Antibody substitutions at the surface of DinB

The target is the damage-inducible protein DinB from Flavobacteriaceae, and the binder is an antibody Fv made of VH and VL chains. The site on DinB combines a helical face, the long loop that follows it, and a short turn between two strands.

Target sequence: METTDFFKDAFEYTYHFNQKLIQLFENEKEAIPEKSIQLLNHLINAQQIWNERILGEKPSIAVWEIRSLQTLKHSNQHNYNQSLSILKTIDLSRKIEYKNSTGSSFSNSVQEILFHIINHATYHRAQIATDLKTNGINPINTDYIFYKRK

Starting design: VH: EVQLVESGGGLVQPGGSLRLSCAASGFDLSHDAMNWVRQAPGKGLEWVGEIDNDFDGGTTHYAESVKGRFTISRDDSKNSLYLQMNSLKTEDTAVYYCARMLYEKYADGKYGFGMDPWGQGTTVTVSS VL: DIVMTQTPLSLSVTPGQPASISCKSSQSLVSWDGTNDLNWVLQKPGQSPQRLIYENTVLASGVPDRFSGSGSGTDFTLKISRVEAEDVGVYYCMQIYRLTTFGQGTKLEIK

Here is the predicted structure of the unmutated complex.
């Protein structure tokens, strides 16, 4: 499996379960706990910011900003398309320099950042699943291997 | 209401130690980069150090004047920022402020960084 | 460290008259996106510092439009078109290009 095929599959997986969680939040409405709302926004916002950093753009949102579920649905789709465009058009070994809020500089390869997006989203979806279960809402199973089964 | 309240200042002898606290309310402290800034009597503002937001890994950076002597940390369960000050010198005498480095949308619709809010300050006096 | 140098260090102004404060950095503050990583902070007498200007030119919420920031790269200017009594205090430029450093401050007083 070539690296680009692996990432394409991983971004499809990420897009799929992000959209499923957005739909769950739409259906459960006020029953969704505040922490889960914060985490879903955070993981979608983070992908947007990381894509923007790869593209040399200033972040267009704050990473913990709360946006409507309709906005998150559109952002998740845009993020997916943008990550695939990056995968197709930018050398994965290219170093991206970026700064945090206090001017500290970091440098990571495009490949490291793309994997971080996938890993970060998976991490926070697991936190959402725990929070939902603790609050009496049946969580969605988002395990990658089950997604790959027929 | 977003607020920051410093505490733990006091009188201490040179070579001593002191721990300052900064309690945040109205926001999650770990979501934003946090700063310590000090002001010696009759002097200007001096940046002491920072801790990055959780998204950028929560790493710390320090002014050269305090590096190796001061340590910044936070406790998410208490929504609090700390400044551990060791090997204190008379030139460390100051009012110490904590401040949030907020990334927010401004009037033209673009996002930018600014320090807001600032705490009220806590006074540290290093004297024999 | 990036050194920030303010001039003048003290200013005494007749109400209604303009005031101008210069801030120079030891290196360019132009960020990767073309903006300047320079803020202005005001400390009124007996108060904690407060935000004034972001990215050299953008007024913080509640700041009157008689305040303006200009310049680029290493040379920056804060202007008050007509000074009022409430403007007294110490003005600091603050760079956030690499870590954070403040200028020495400019004390504004009313004649």
């Amino acid at each position: 499996m070539e690296t680009t095929d692996f990432f394409k599959d991983a971004f499809e997986y990420t897009y799929h379960f992000n959209q499923k969680l957005i739909q769950l939040f739409e259906n459960e409405k006020e029953a969704i706990p505040e922490k889960s709302i914060q985490l879903l926004n955070h993981l979608i916002n983070a992908q947007q910011i990381w894509n923007e950093r790869i593209l040399g753009e200033k972040p267009s949102i704050a990473v913990w900003e709360i946006r409507s579920l309709q906005t998150l649905k559109h952002s998740n789709q845009h993020n997916y398309n943008q990550s695939l465009s990056i995968l197709k058009t930018i050398d994965l070994s290219r170093k991206i320099e970026y700064k945090n809020s206090t001017g500290s500089s970091f440098s990571n390869s495009v490949q490291e950042i793309l994997f971080h997006i996938i890993n970060h989203a998976t991490y926070h979806r697991a936190q959402i699943a725990t929070d939902l279960k603790t609050n009496g809402i049946n969580p969605i199973n988002t395990d990658y291997i089950f997604y790959k089964r027929k | 209401e977003v607020q920051l309240v410093e505490s733990g200042g006091g009188l201490v002898q040179p070579g001593g130690s002191l721990r300052l606290s900064c309690a945040a309310s109205g926001f999650d402290l770990s979501h934003d980069a946090m700063n310590w800034v000090r002001q010696a009597p009759g002097k200007g503002l001096e940046w002491v150090g920072e801790i990055d937001n959780d998204f950028d890994g929560g790493t710390t950076h320090y002014a050269e004047s305090v590096k190796g002597r001061f340590t910044i940390s936070r406790d998410d369960s208490k929504n609090s920022l700390y400044l551990q000050m060791n090997s204190l010198k008379t030139e460390d005498t100051a009012v110490y402020y904590c401040a949030r480095m907020l990334y927010e949308k401004y009037a033209d619709g673009k996002y930018g960084f600014g320090m807001d809010p600032w705490g009220q300050g806590t006074t540290v006096t290093v004297s024999s | 460290d990036i050194v920030m140098t303010q001039t003048p260090l003290s200013l005494s102004v007749t109400p209604g008259q303009p005031a101008s404060i210069s801030c120079k950095s030891s290196q360019s503050l132009v960020s990767w996106d073309g903006t300047n990583d320079l803020n202005w902070v005001l400390q009124k007498p007996g108060q904690s510092p407060q935000r004034l200007i972001y990215e050299n030119t953008v007024l913080a919420s509640g700041v009157p439009d008689r305040f303006s920031g200009s310049g680029s790269g290493t040379d920056f200017t804060l202007k008050i078109s007509r000074v009022e009594a409430e403007d007294v205090g110490v003005y600091y430029c603050m760079q956030i290009y690499r870590l954070t450093t403040f200028g020495q401050g400019t004390k504004l007083e009313i004649k």

On the target, the helical face includes His42, Ala46, Ile49, Trp50 and Arg53, the long loop spans Gly56 to Glu65, and the turn centers on Ser101 and Thr102. Binder residues are labelled VH or VL, and numbering runs sequentially along each chain. Each variant is built on and compared with the reference, meaning the best design so far. All structures and binding outcomes here are predicted, not measured.

1. The VH Y111T variant shows reduced predicted binding to the target. In the reference, VH Tyr111 of CDR-H3 lies along the target's long loop, resting against Ser60 and Ile61 and hydrogen bonding to Glu65, while its backbone bonds to Lys58. The variant cannot be placed reliably, so its new contacts are unknown. Threonine keeps a hydroxyl but is probably too short to cover the loop and reach Glu65. The tyrosine stays.

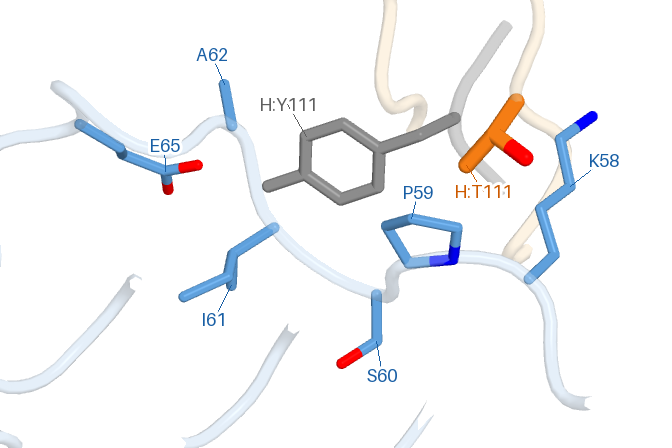
VH Y111T laid onto the reference pose, with the old side chain in gray, the new one in orange, and target residues including Lys58, Ser60, Ile61 and Glu65 in blue. The close-ups each come from a single predicted structure, whose polar contacts are dashed; a bond that most other predictions lack is treated as absent in the text.

2. Modelled engagement of the target by the VH F113T variant wanes sharply. VH Phe113, also in CDR-H3, sits against Ser101 in the target's turn, and with threonine there is no dependable picture of the complex. That modest contact hardly explains so large a loss. The ring may also support the shape of CDR-H3, which a small, branched side chain would do less well. The reference is unchanged.

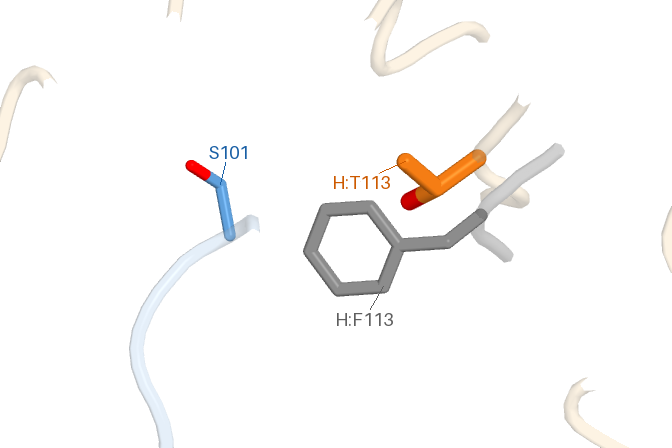
VH F113T beside target Ser101.

3. Set against the reference, the VH F55L variant has inferior predicted binding. VH Phe55 of CDR-H2 nestles among target His42, Ala46, Ile49, Trp50 and Val63, a largely hydrophobic patch where the helix meets the long loop. Where leucine would sit is uncertain. Since it is also nonpolar, the result suggests that this patch favors the size and flat face of a ring as well as its hydrophobicity. Phenylalanine is kept.

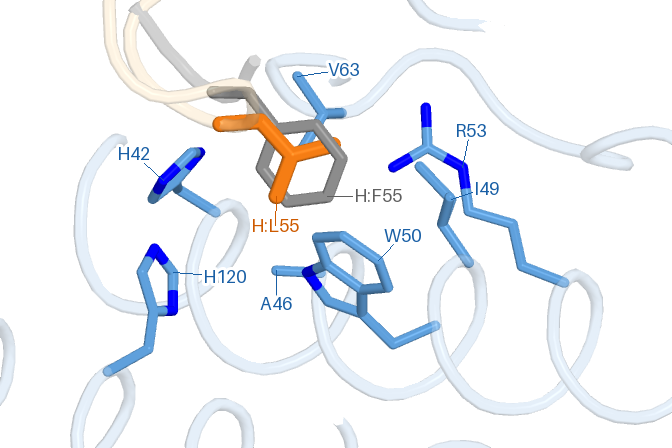
VH F55L with target residues including His42, Ala46, Ile49, Trp50 and Val63.

4. Checked in silico, VH Y103W looks like a major downgrade. VH Tyr103 of CDR-H3 lies against target Lys58, Pro59, Ile61 and Ala62, and hydrogen bonds to the backbone of Pro59. The variant yields no trustworthy binding arrangement. Tryptophan is still aromatic, but it is wider and carries its hydrogen bond donor in a different place, so it plausibly fits this stretch of loop poorly. The substitution is dropped.

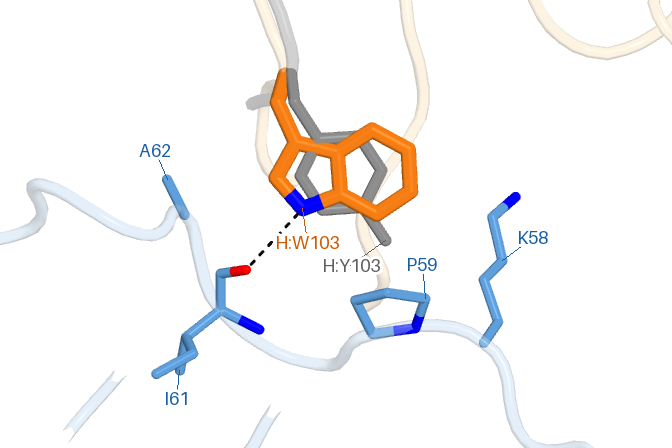
VH Y103W with target Lys58, Pro59, Ile61 and Ala62.

5. Grafting VH F113Y/VL W32K onto the reference improves its predicted grip on the target. VH Tyr113 rests on target Ser101 as the phenylalanine did, and brings a hydroxyl to this polar turn. In CDR-L1, VL Trp32 leans on target Gly56, Glu57 and Lys58, whereas VL Lys32 makes no consistent contact in this model. Lysine may suit such charged surroundings, but the contacts do not explain the gain, and neither substitution can be credited alone. Both are carried into the new reference.

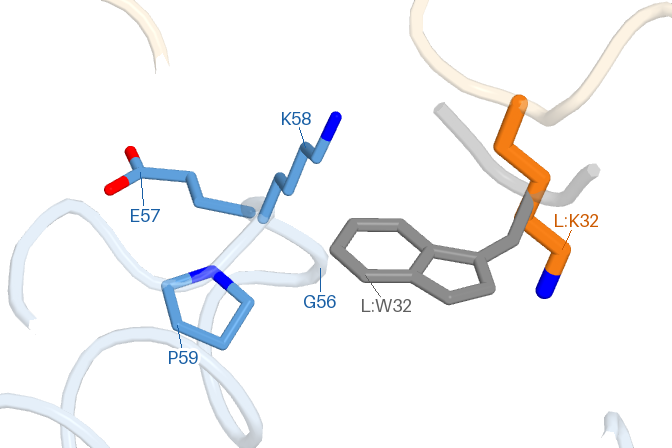
VL W32K with target Gly56, Glu57, Lys58 and Pro59.

6. The VH F55V/Y103M variant shows greatly reduced binding in the prediction. In the current reference, VH Phe55 contacts target Ala46, Ile49, Trp50 and Val63, while VH Tyr103 covers Lys58, Pro59 and Ala62 and bonds to the Pro59 backbone. Neither replacement can be located with confidence. Valine offers less surface to the hydrophobic patch, and methionine has neither a ring nor a hydroxyl, so either or both could be responsible. Neither is kept.

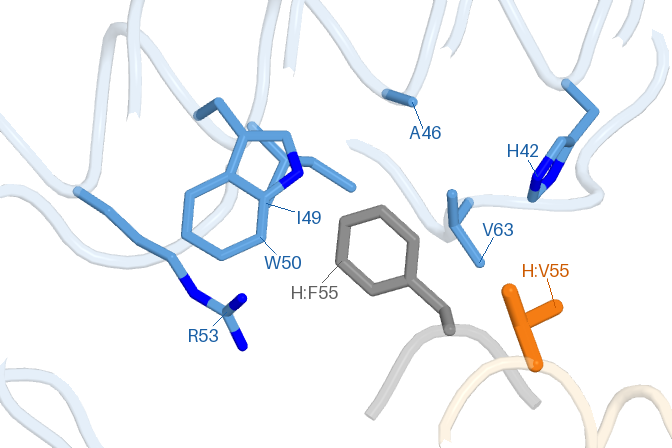
VH F55V laid onto the reference pose, with target His42, Ala46, Ile49, Trp50, Arg53 and Val63.

7. Predicted engagement of the target by the VH D52N variant intensifies. VH Asp52 of CDR-H2 hydrogen bonds to target Asn100, and VH Asn52 keeps a bond to that residue while also settling against it. The substitution preserves size, removes a negative charge and adds a hydrogen bond donor. A neutral amide may be easier to bury here, particularly with the acidic VH Glu50, Asp54 and Asp56 in the same loop. This variant becomes the reference.

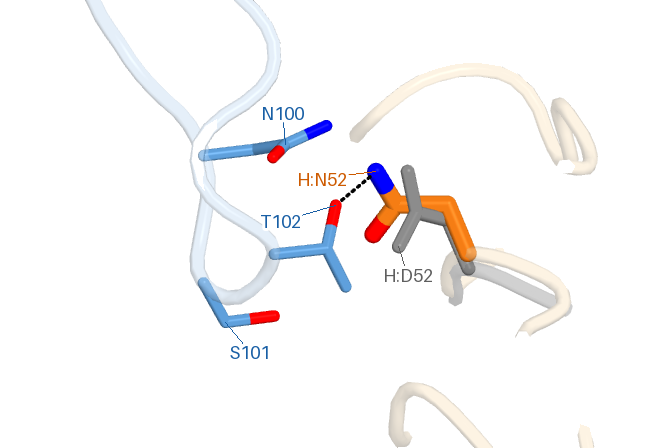
VH D52N with target Asn100, Ser101 and Thr102.

8. The binder bearing VH N52S is predicted to perform much like the reference. VH Asn52 both touches and hydrogen bonds to target Asn100, while the shorter serine only grazes it. The contacts alone would suggest a loss, so that bond may matter less than having a small, neutral, polar residue in this spot. With no clear gain from serine, asparagine stays.

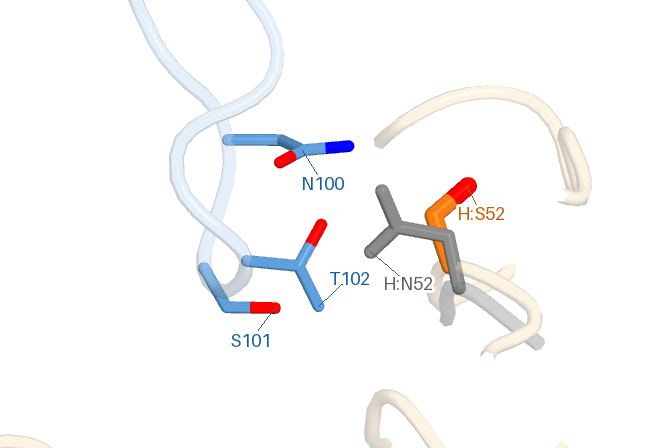
VH N52S with target Asn100, Ser101 and Thr102.

9. When the VH A33L/F55V variant is set against the reference, its computed binding is far inferior. VH Ala33 of CDR-H1 just brushes target Ser101, and VH Phe55 occupies the patch around target Ile49 and Trp50. The variant's placement is too uncertain to assign contacts. Leucine might crowd the turn, and valine might underfill the patch. The latter fits the other losses seen without VH Phe55, but the effects cannot be separated here. Both substitutions are discarded.

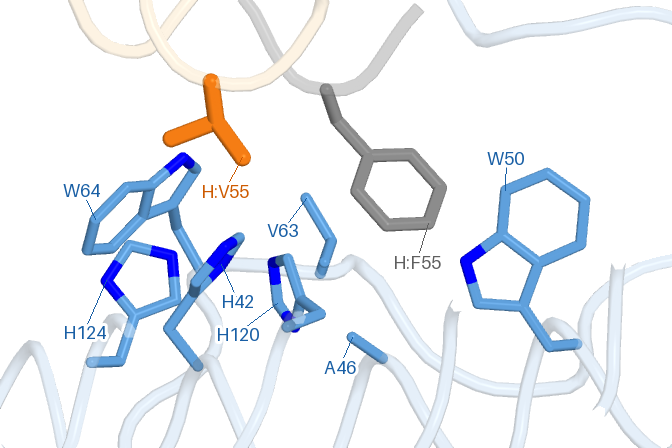
VH F55V with target residues including His42, Ala46, Trp50, Val63 and Trp64.

10. Checked in silico, VH M101R looks like an upgrade. VH Met101, at the base of CDR-H3, scarcely reaches target Ser101, whereas arginine hydrogen bonds to the Ser101 backbone and presses against Thr102. CDR-H2 gains contacts too: VH Asn52 now touches Thr102, and VH Asn53 and VH Asp56 hydrogen bond to Ser101. A long side chain tipped with donors appears to suit the turn's backbone, and may help seat the turn against CDR-H2. The arginine joins the reference.

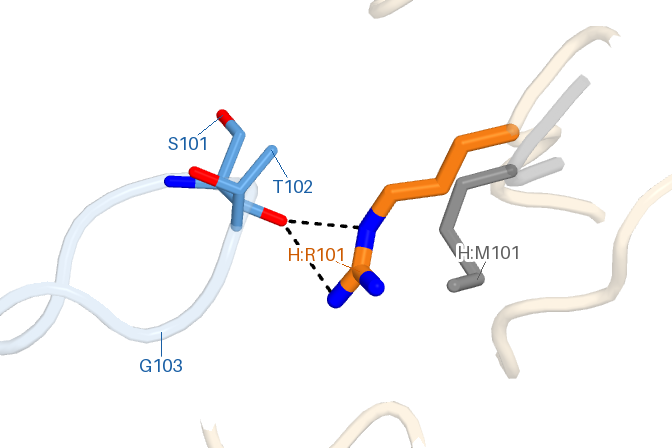
VH M101R with target Ser101, Thr102 and Gly103.

11. Grafting VH N52M onto the reference greatly loosens its modelled grip. With the arginine in place, VH Asn52 sits against target Thr102 and hydrogen bonds to it. Methionine touches Asn100 and Thr102 but makes no such bond. Given that serine is tolerated in the earlier reference with little contact, the missing bond may be only part of the cost, and a longer, nonpolar side chain probably fits badly against this polar turn. The reference stands.

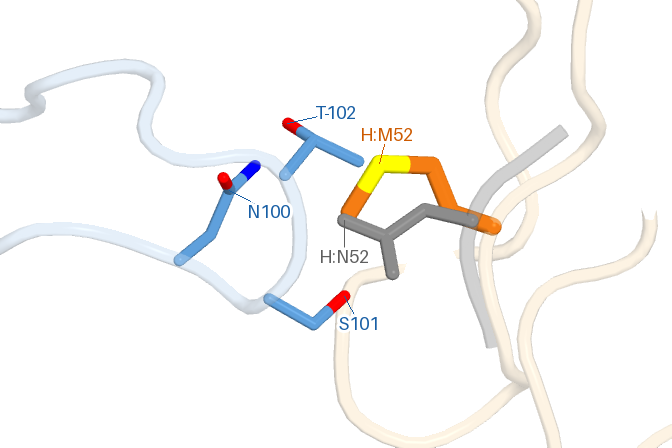
VH N52M with target Asn100, Ser101 and Thr102.

12. The binder bearing VH N52Q is predicted to underperform the reference by a wide margin. Like asparagine, glutamine hydrogen bonds to target Thr102, and it also bonds to Asn100. However, the close packing on Thr102 disappears, VH Asn53 loses its bond to Ser101, and VH Tyr113 loses its bond to the Ser101 backbone. The amide is the same, so the extra methylene seems enough to disturb the neighbors' hold on the turn. Asparagine is retained.

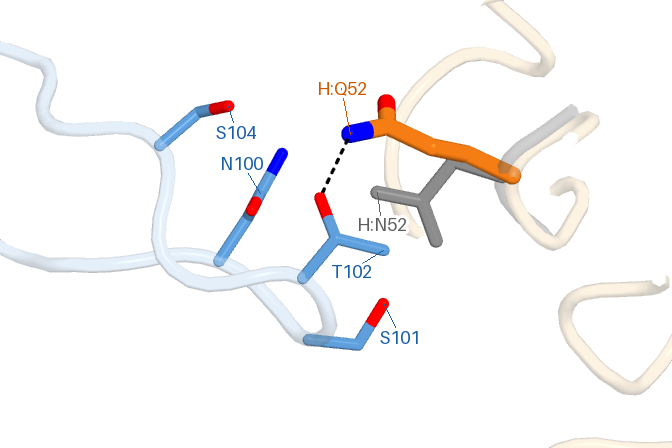
VH N52Q with target Asn100, Ser101, Thr102 and Ser104.

13. The VH D54K variant shows much weaker predicted binding. VH Asp54 of CDR-H2 lies against target Trp64 and hydrogen bonds to it, while lysine finds no stable partner on the target. Contacts also shift at the turn: VH Asn52 gains a bond to Ser101 and VH Arg101 to the Thr102 backbone, but the main-chain bond between VL Leu99 and Thr102 is lost. A likely cause is that aspartate can accept a hydrogen bond from the indole NH, which a lysine side chain cannot. Aspartate stays.

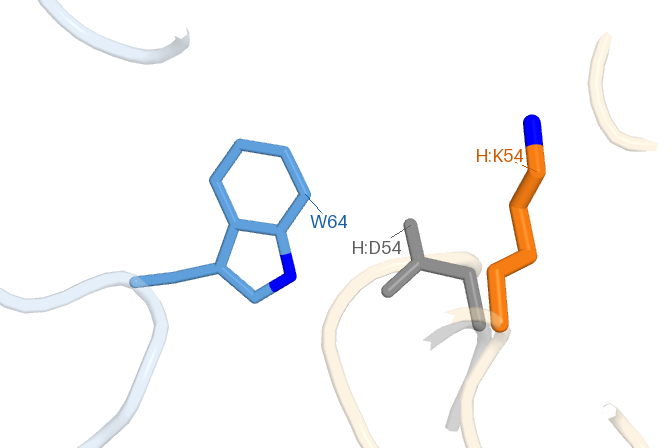
VH D54K beside target Trp64.

14. Computed engagement of the target by the VH E50R variant falls steeply. VH Glu50, at the start of CDR-H2, touches and hydrogen bonds to target Thr102. Arginine still touches that residue but bonds to its backbone. VH Asn52 switches its bond from Thr102 to Ser101, and VH Asn53 and VH Tyr113 lose theirs to Ser101. New packing, of VH His61 on Thr102 and VH Arg101 on Ser101, evidently does not compensate. The longer, oppositely charged side chain appears to upset the network around the turn, and it is not kept.

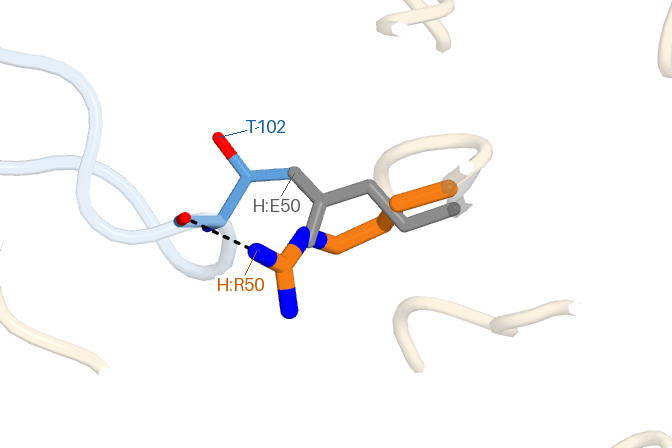
VH E50R beside target Thr102.

15. Compared with the reference, the VH Y113N variant has far inferior predicted binding. VH Tyr113 rests on target Ser101 and bonds to its backbone, whereas asparagine holds no lasting contact. VH Arg101 also loses its bond to Ser101, and VH Tyr103 gives up Lys58 and its bond to Pro59 while picking up contact with Ser101. Together with the threonine result, this suggests that a ring at VH position 113 helps keep its CDR-H3 neighbors in place. Tyrosine remains.

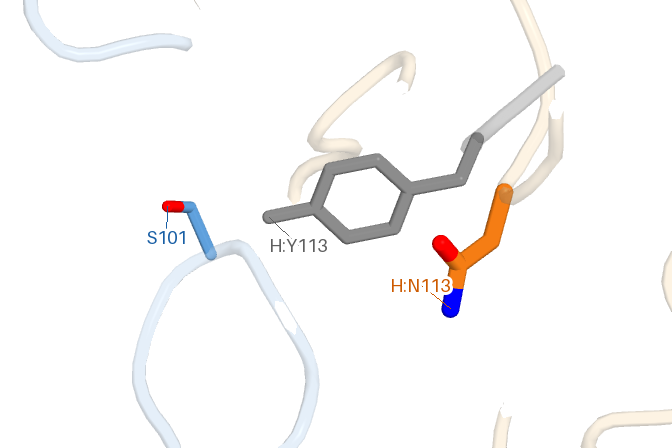
VH Y113N beside target Ser101.

The best design overall is variant 10, which carries VH D52N/M101R/F113Y and VL W32K. It is predicted to bind far better than the starting design, and its interface is modelled with confidence.

Final design: VH: EVQLVESGGGLVQPGGSLRLSCAASGFDLSHDAMNWVRQAPGKGLEWVGEINNDFDGGTTHYAESVKGRFTISRDDSKNSLYLQMNSLKTEDTAVYYCARRLYEKYADGKYGYGMDPWGQGTTVTVSS VL: DIVMTQTPLSLSVTPGQPASISCKSSQSLVSKDGTNDLNWVLQKPGQSPQRLIYENTVLASGVPDRFSGSGSGTDFTLKISRVEAEDVGVYYCMQIYRLTTFGQGTKLEIK

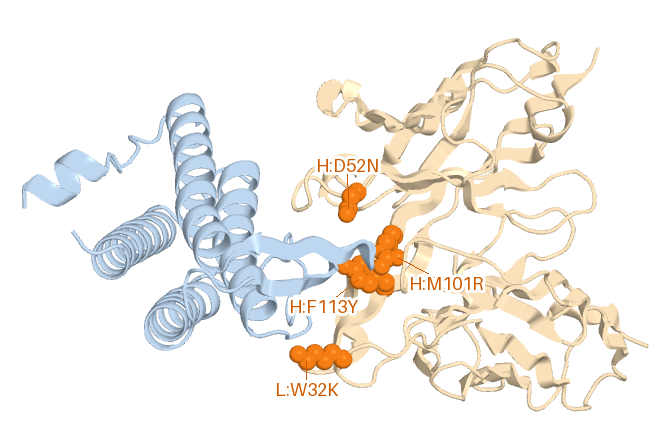
The whole final complex, with the target in pale blue, the binder in pale orange, and the side chains that differ from the start as orange spheres.

Along the target's helix and long loop, the predictions favor aromatic side chains of particular shapes: VH Phe55 in the hydrophobic patch around Ile49 and Trp50, and VH Tyr103 and VH Tyr111 on the loop, where they combine packing with hydrogen bonds. They also favor an acceptor, VH Asp54, facing target Trp64. The final model includes salt bridges from VH Asp56 to target Arg53 and from VL Asp33 and VL Glu55 to target Lys58, plus a bond from VL Lys32 to the target's Gly56 backbone, though no variant isolates their value.

At the target's Ser101 and Thr102 turn, the predictions favor a closely fitted polar network: glutamate at VH 50, a small neutral residue such as asparagine or serine at VH 52, arginine at VH 101, and an aromatic ring at VH 113. They argue against trading the VH interface rings for smaller side chains, enlarging VH 103 to tryptophan, lengthening VH 52, or reversing the charge at VH 50 or VH 54.